The binder covers a patch built mostly from loops on an EfeO-type cupredoxin-like domain-containing protein from a Gemmatimonadota bacterium. The patch mixes nonpolar side chains with exposed backbone and a few polar and acidic groups. The binder is a 113-residue nanobody (VHH), numbered sequentially along its chain rather than by an antibody scheme. Every structure and binding effect here is a computational prediction, with no experimental measurement behind it.

Target sequence: MAVRSLTRAGVLLAALALAAPSRTGAQGTASERVQYVKVVGADYQFHAPASVEEGISVFHLVNAGSDVHQMTVIELGTGHTVKDFFDAMHAKGMPPAWAVTVGATPIIQKGTEALLALRLPPGKYVLACLIPASDGRSHTEKGMYQAFNVTPLAKAAAKPSAPAKAAPATPAKKP

Starting nanobody: EVQLVESGGGVVQPGGSLRLSCVASRIISRLAAVAWYRQTPGNQRDWLATIINEARINYADSVKGRFTVSRDNAKNTVYLQMNSLRPEDTALYYCRDFSRMYWGQGTLVTVSS

At the start, the nanobody's CDR2 faces the target's Asp67, Val68, Ile107 and Ser134, while CDR3 reaches the target's Met89, Gly93, Pro95, Leu130 and Pro132. From the framework, Trp47 rests on the target's Asp135 and Gly136, and Trp103 lies against its Gly93 and Met94 and hydrogen bonds to the Gly93 backbone. Each round makes one substitution in the incumbent, the leading nanobody at that point, and is judged against it.

Round 1 changes asparagine 58 to leucine in CDR2, which is predicted to diminish binding sharply. Asn58 sits against the target's Ser134, whereas the leucine variant cannot be placed reliably on the target. A small polar amide may suit this serine better than a hydrocarbon of similar size.

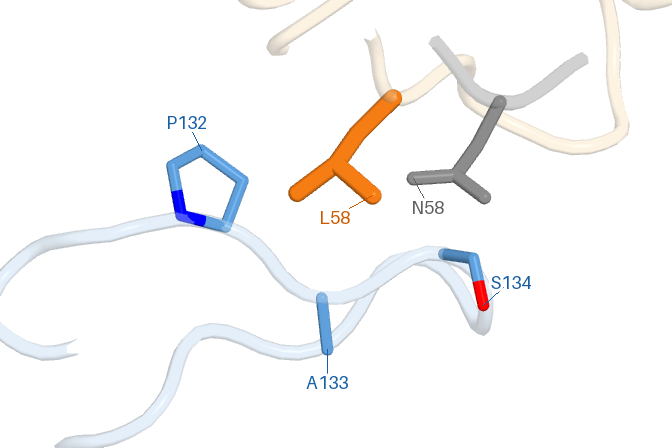
Asparagine 58 to leucine near the target's Pro132, Ala133 and Ser134, with the old side chain in gray, the new one in orange and target residues in blue. Here and below, any dashes link polar atoms that lie close in one sampled model; the text follows the consensus of the predictions, so the two can differ.

Round 2, threonine 50 to tryptophan in CDR2, is predicted to be very harmful. The threonine only grazes the target's Pro132, and with tryptophan no dependable binding arrangement emerges. The gap beside the proline is probably too small for an indole ring.

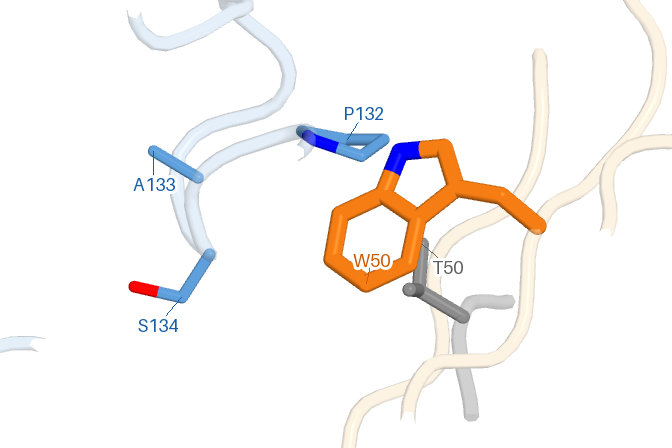
Threonine 50 to tryptophan beside the target's Pro132, Ala133 and Ser134.

In round 3, isoleucine 52 to threonine in CDR2 gives a nanobody predicted to bind much more weakly. Ile52 lies against the target's Val68 and Ile107, while the variant's position on the target is uncertain. Threonine keeps the branched shape but is shorter and carries a hydroxyl, likely a poorer match for these aliphatic neighbors.

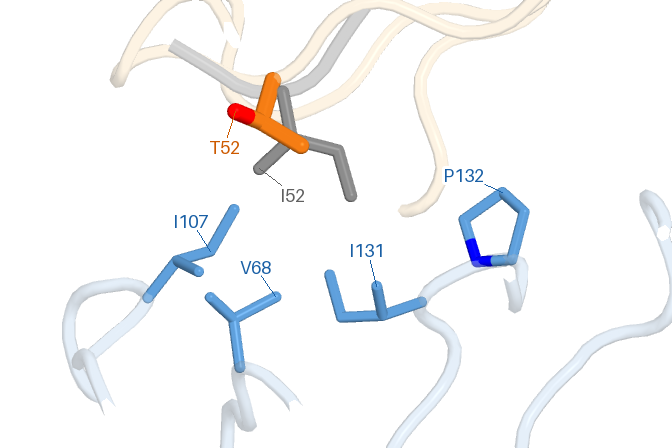
Isoleucine 52 to threonine, with the variant laid onto the earlier pose near the target's Val68, Ile107, Ile131 and Pro132.

Round 4 takes methionine 101 to tryptophan in CDR3 and is predicted to be harmless, with no clear gain. Met101 nestles among the target's Met89, Pro95 and Leu130, and tryptophan keeps these partners while also reaching the target's Met94. This nonpolar spot seems to accept a larger side chain without rewarding it. The incumbent keeps its methionine.

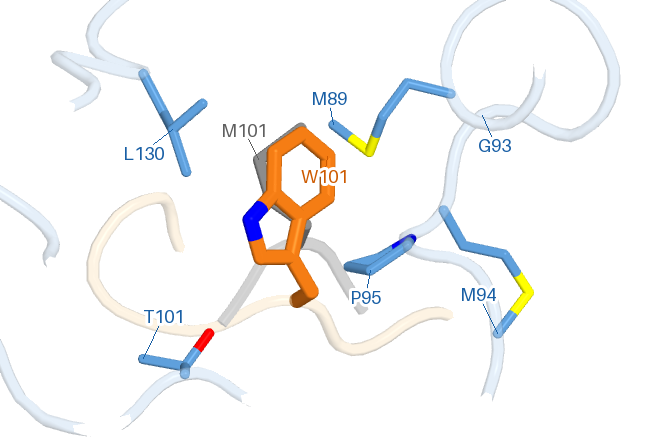
Methionine 101 to tryptophan among the target's Met89, Met94, Pro95 and Leu130.

In round 5, alanine 32 to glutamate in CDR1 is predicted to boost binding. Alanine hardly reaches the target's Ile107, but glutamate rests against it, while the nanobody's Phe98 loses touch with the target's Leu130. No salt bridge appears, so the benefit may come from glutamate's methylene groups covering the isoleucine. This variant becomes the incumbent.

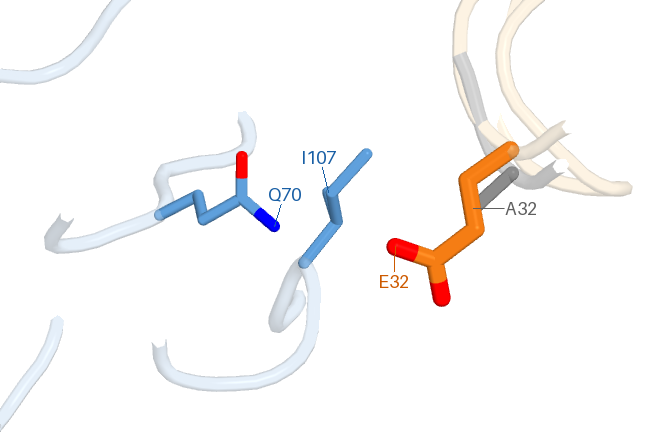
Alanine 32 to glutamate near the target's Gln70 and Ile107.

Round 6 changes the neighboring alanine 33 to phenylalanine, which is predicted to diminish binding greatly. Ala33 lightly brushes the target's Ile107 and Ile131, and the variant finds no convincing placement. The surroundings are nonpolar, so the likely obstacle is the bulk of the ring.

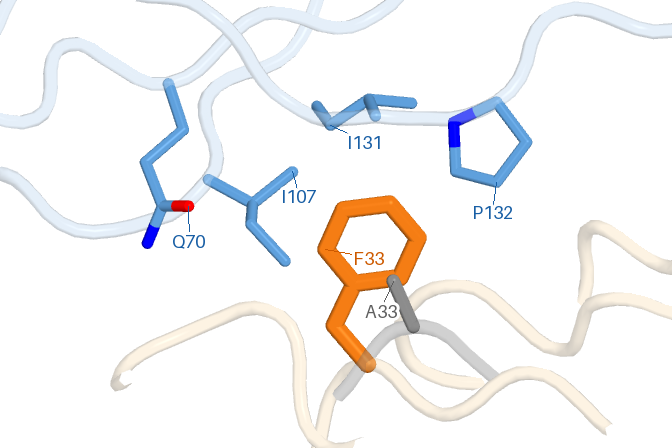
Alanine 33 to phenylalanine near the target's Ile107, Ile131 and Pro132.

Round 7, alanine 33 to leucine, is predicted to be harmful. Leucine makes fuller contact with the target's Ile107 and Ile131 than alanine does, but the nanobody shifts. Its Phe98 regains the target's Leu130 and forms a backbone hydrogen bond to the target's Gln70. Meanwhile its Thr50 leaves the target's Pro132, and its Ile52 leaves the target's Val68 and Ile107. Filling this space appears to cost more in CDR2 than it gains elsewhere.

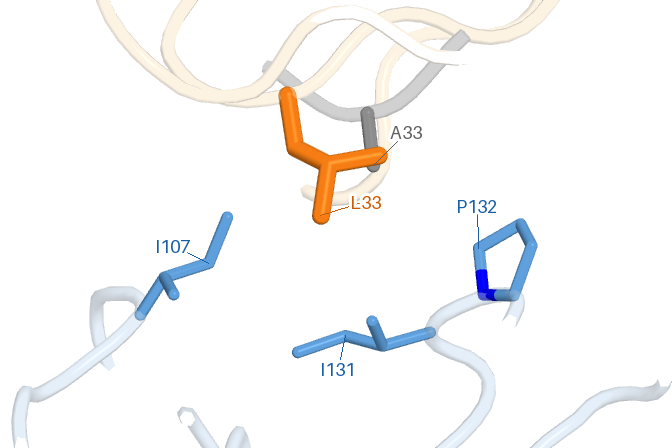
Alanine 33 to leucine against the target's Ile107, Ile131 and Pro132.

With arginine 56 to tryptophan in CDR2, round 8 is predicted to bind far more weakly. In the incumbent, Arg56 forms a salt bridge with the target's Asp67, hydrogen bonds to the backbone of its Pro132 and leans on its Ala133. The variant has no trustworthy pose. Tryptophan cannot supply the charge or guanidinium's spread of hydrogen bond donors, which plausibly explains the loss.

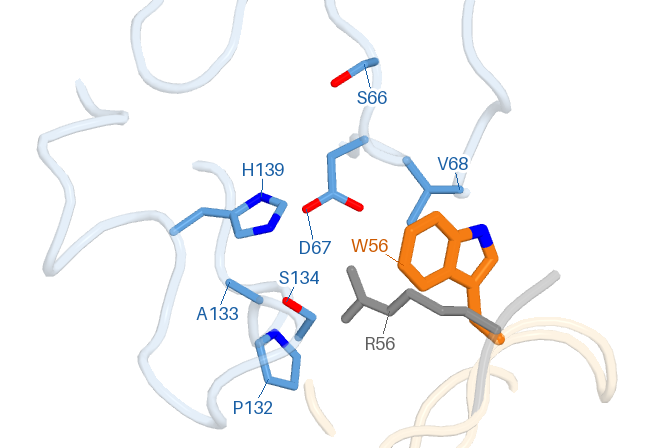
Arginine 56 to tryptophan, with the variant laid onto the earlier pose near the target's Asp67, Pro132 and Ala133.

Round 9 changes phenylalanine 98 to methionine in CDR3 and is predicted to be helpful. Both side chains sit against the target's Pro132, but with methionine the nanobody's Ser99 gains a hydrogen bond to the target's Gln70. A slimmer, more flexible side chain may let the loop settle closer. Met98 joins Glu32 in the incumbent.

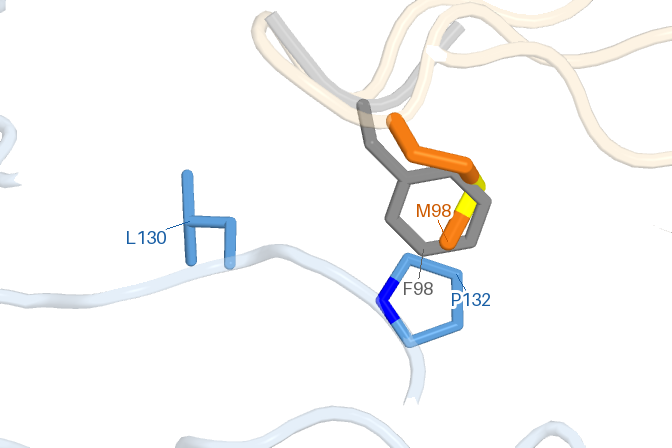
Phenylalanine 98 to methionine beside the target's Leu130 and Pro132.

In round 10, serine 99 to leucine in CDR3 yields a design predicted to bind more tightly. The serine's hydrogen bond to the target's Gln70 goes, and leucine instead fits against the target's Gln70, Ile107 and Leu130. The nanobody's Ile52 also picks up the target's Pro132. Covering this largely nonpolar hollow seems to be worth more than the polar bond. Leu99 is carried forward with Glu32 and Met98.

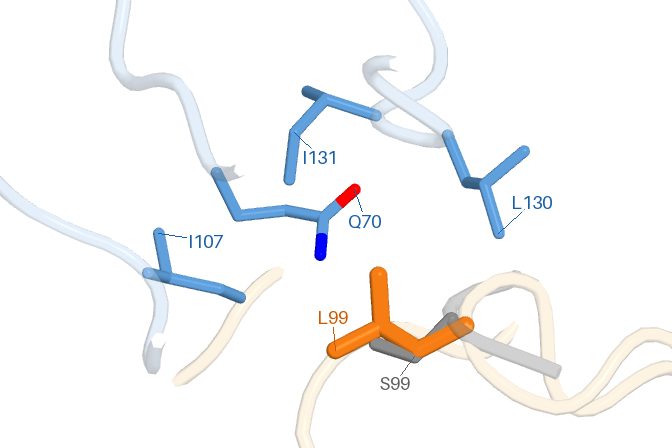
Serine 99 to leucine among the target's Gln70, Ile107, Leu130 and Ile131.

Round 11, asparagine 58 to arginine, is predicted to be very harmful. Arginine keeps the contact with the target's Ser134 and adds a salt bridge to its Asp67. However, the nanobody's Arg56 loses its hydrogen bond to the target's Pro132 backbone while gaining contact with the target's Val68. The two arginines may compete around the same aspartate. Together with the leucine result, this suggests that position 58 prefers a compact, neutral, polar residue.

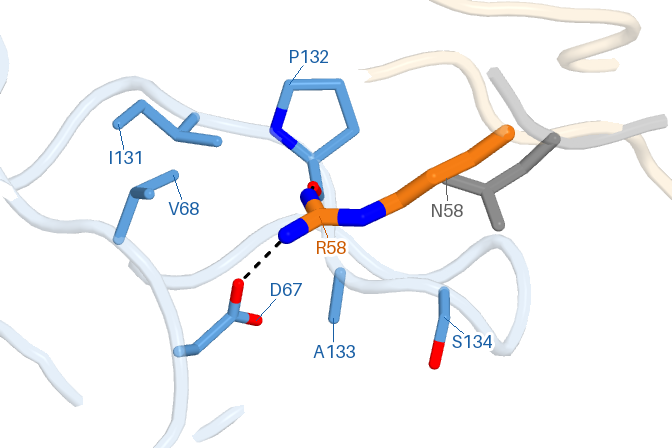
Asparagine 58 to arginine near the target's Asp67, Val68, Pro132 and Ser134.

Leucine 99 to tyrosine, in round 12, is predicted to diminish binding by a wide margin. Tyrosine still meets the target's Gln70 and Ile107 and adds a hydrogen bond to the Ile107 backbone. It gives up the target's Leu130, though, and the nanobody's Ile52 parts from the target's Pro132. The long, flat ring probably fits the hollow less well than leucine's branched tip.

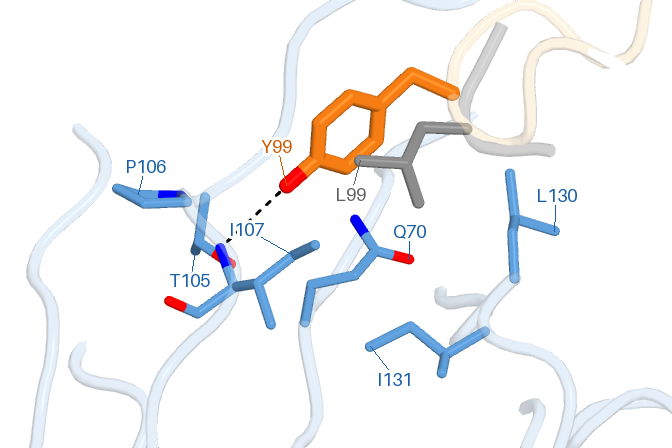
Leucine 99 to tyrosine near the target's Gln70, Ile107 and Leu130.

Round 13 changes isoleucine 52 to arginine, and the variant is predicted to bind much more weakly. Ile52 by now rests on the target's Pro132. Arginine lies along the target's Ile131 and Pro132, forms a salt bridge with its Asp67 and hydrogen bonds to the Pro132 backbone, while the nanobody's Arg56 loses its own bond to that backbone. As in round 11, the added arginine seems to intrude on a job Arg56 already does.

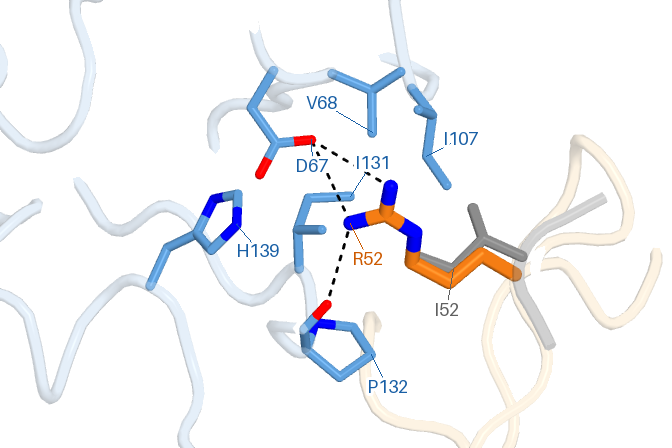
Isoleucine 52 to arginine near the target's Asp67, Ile131 and Pro132.

Round 14 returns to alanine 33 to phenylalanine, now alongside Met98 and Leu99, and is predicted to be very harmful. Alanine here just skims the target's Ile107, and the phenylalanine variant again cannot be positioned with confidence. The CDR3 substitutions apparently open no room for the ring.

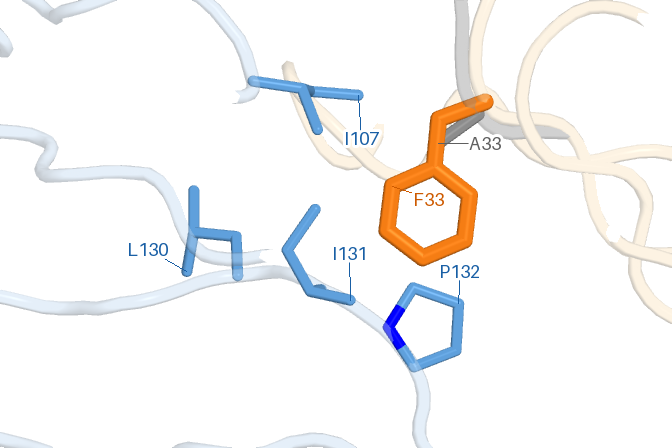
Alanine 33 to phenylalanine, with the variant laid onto the earlier pose near the target's Ile107, Leu130, Ile131 and Pro132.

In round 15, isoleucine 52 to proline is predicted to diminish binding severely. Position 52 trades the target's Pro132 for its Ile107, and the whole nanobody moves. Its Ala33 closes on the target's Ile107, and its Trp47 leaves the target's Asp135 while gaining Pro132 and Ser134. The target's Pro132 loses both its contact with the nanobody's Thr50 and its hydrogen bond from Arg56. Proline's constrained backbone may distort CDR2, and none of the replacements tried here offers isoleucine's combination of reach and nonpolar character.

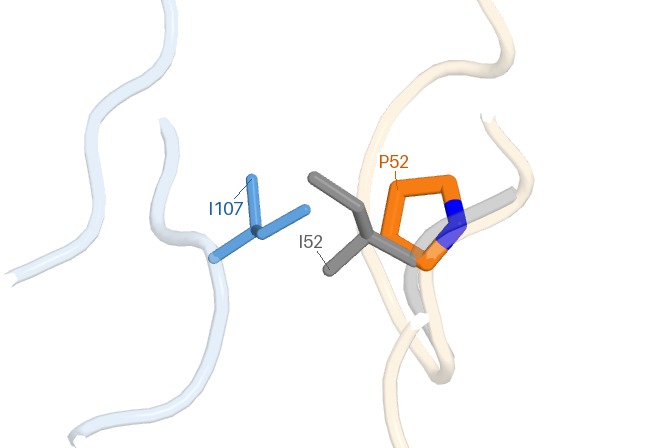
Isoleucine 52 to proline beside the target's Ile107, with the old binder laid onto the new pose.

Round 16, arginine 96 to asparagine in CDR3, is predicted to be strongly harmful. Arg96 hydrogen bonds to the backbone of the target's Gly93, whereas asparagine keeps no consistent contact with the target. Asparagine can also donate hydrogen bonds, but it is probably too short to span the distance.

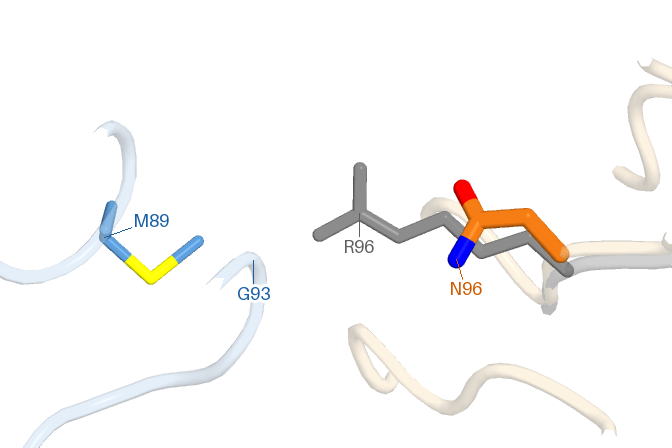
Arginine 96 to asparagine near the target's Met89 and Gly93.

Alanine 33 to proline gives round 17 a nanobody predicted to bind more weakly. Where alanine only brushes the target's Ile107, proline presses against it and the target's Pro132, but the nanobody's Arg56 loses its hydrogen bond to the Pro132 backbone. Every larger residue tried at position 33 does worse, which suggests that its small size lets the surrounding loops sit properly.

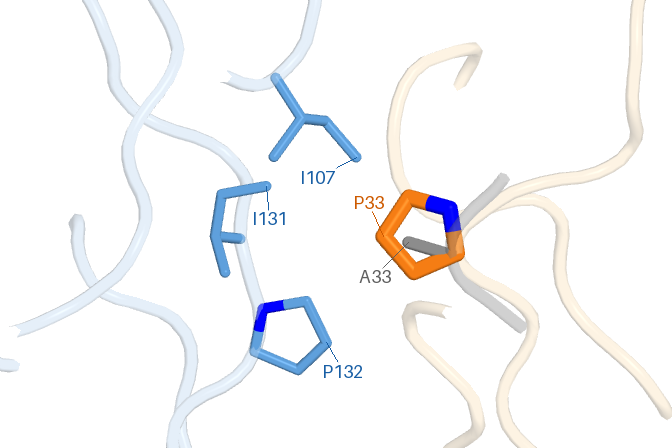
Alanine 33 to proline near the target's Ile107, Ile131 and Pro132.

Round 18 changes leucine 99 to alanine and is predicted to diminish binding greatly. Alanine loses the target's Ile107 and retains only faint contact with its Gln70 and Leu130. A new contact between the nanobody's Tyr102 and the target's Met94 does not compensate. With serine and tyrosine also inferior, the hollow appears to need a medium-sized aliphatic side chain.

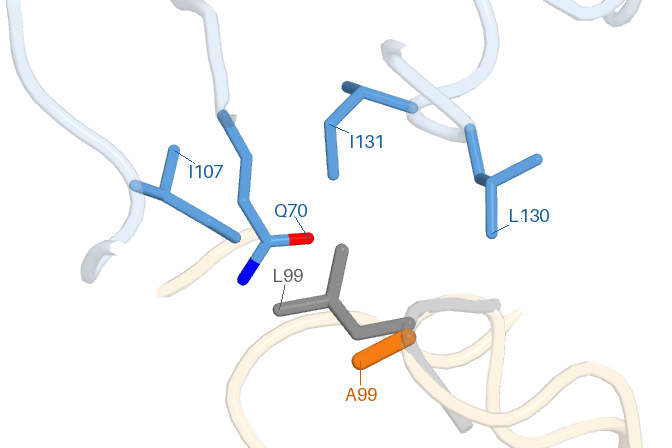
Leucine 99 to alanine near the target's Gln70, Ile107, Leu130 and Ile131.

The best design overall is the incumbent from round 10, which carries alanine 32 to glutamate, phenylalanine 98 to methionine and serine 99 to leucine. It is predicted to bind much more tightly than the starting nanobody, and its interface is modelled with confidence.

Final nanobody: EVQLVESGGGVVQPGGSLRLSCVASRIISRLEAVAWYRQTPGNQRDWLATIINEARINYADSVKGRFTVSRDNAKNTVYLQMNSLRPEDTALYYCRDMLRMYWGQGTLVTVSS

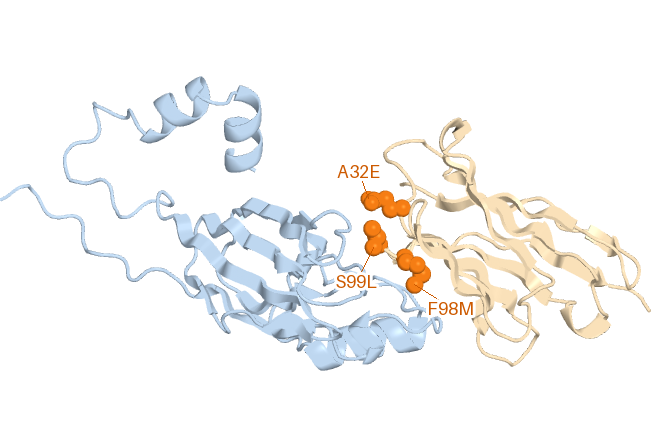
The whole final complex, with the target in pale blue, the nanobody in pale orange and the side chains that differ from the start as orange spheres.

For this target, the predictions favor well-fitted nonpolar contacts held between polar anchors. They favor leucine at nanobody position 99 against the target's Gln70, Ile107 and Leu130, and glutamate over alanine at 32 beside the target's Ile107. Around the target's Pro132, they favor methionine at 98, isoleucine at 52 and the modest bulk of threonine at 50. Position 101, facing the target's Met89, Pro95 and Leu130, accepts methionine or tryptophan. The anchors are the nanobody's Arg56, bound to the target's Asp67 and Pro132 backbone, and its Arg96, whose long side chain reaches the target's Gly93 backbone. The nanobody's Asn58 is best left beside the target's Ser134, and its framework Trp47 and Trp103 stay in contact, though neither is varied.

The predictions disfavor enlarging Ala33, placing tryptophan at 50 or 56, adding arginine at 52 or 58, and replacing Leu99 with something small or with tyrosine. They also disfavor threonine or proline at 52, leucine at 58 and asparagine at 96. Across these rounds, a new salt bridge or fuller contact is not predicted to help when it costs Arg56 its backbone hydrogen bond or pushes CDR2 away from the target's Pro132.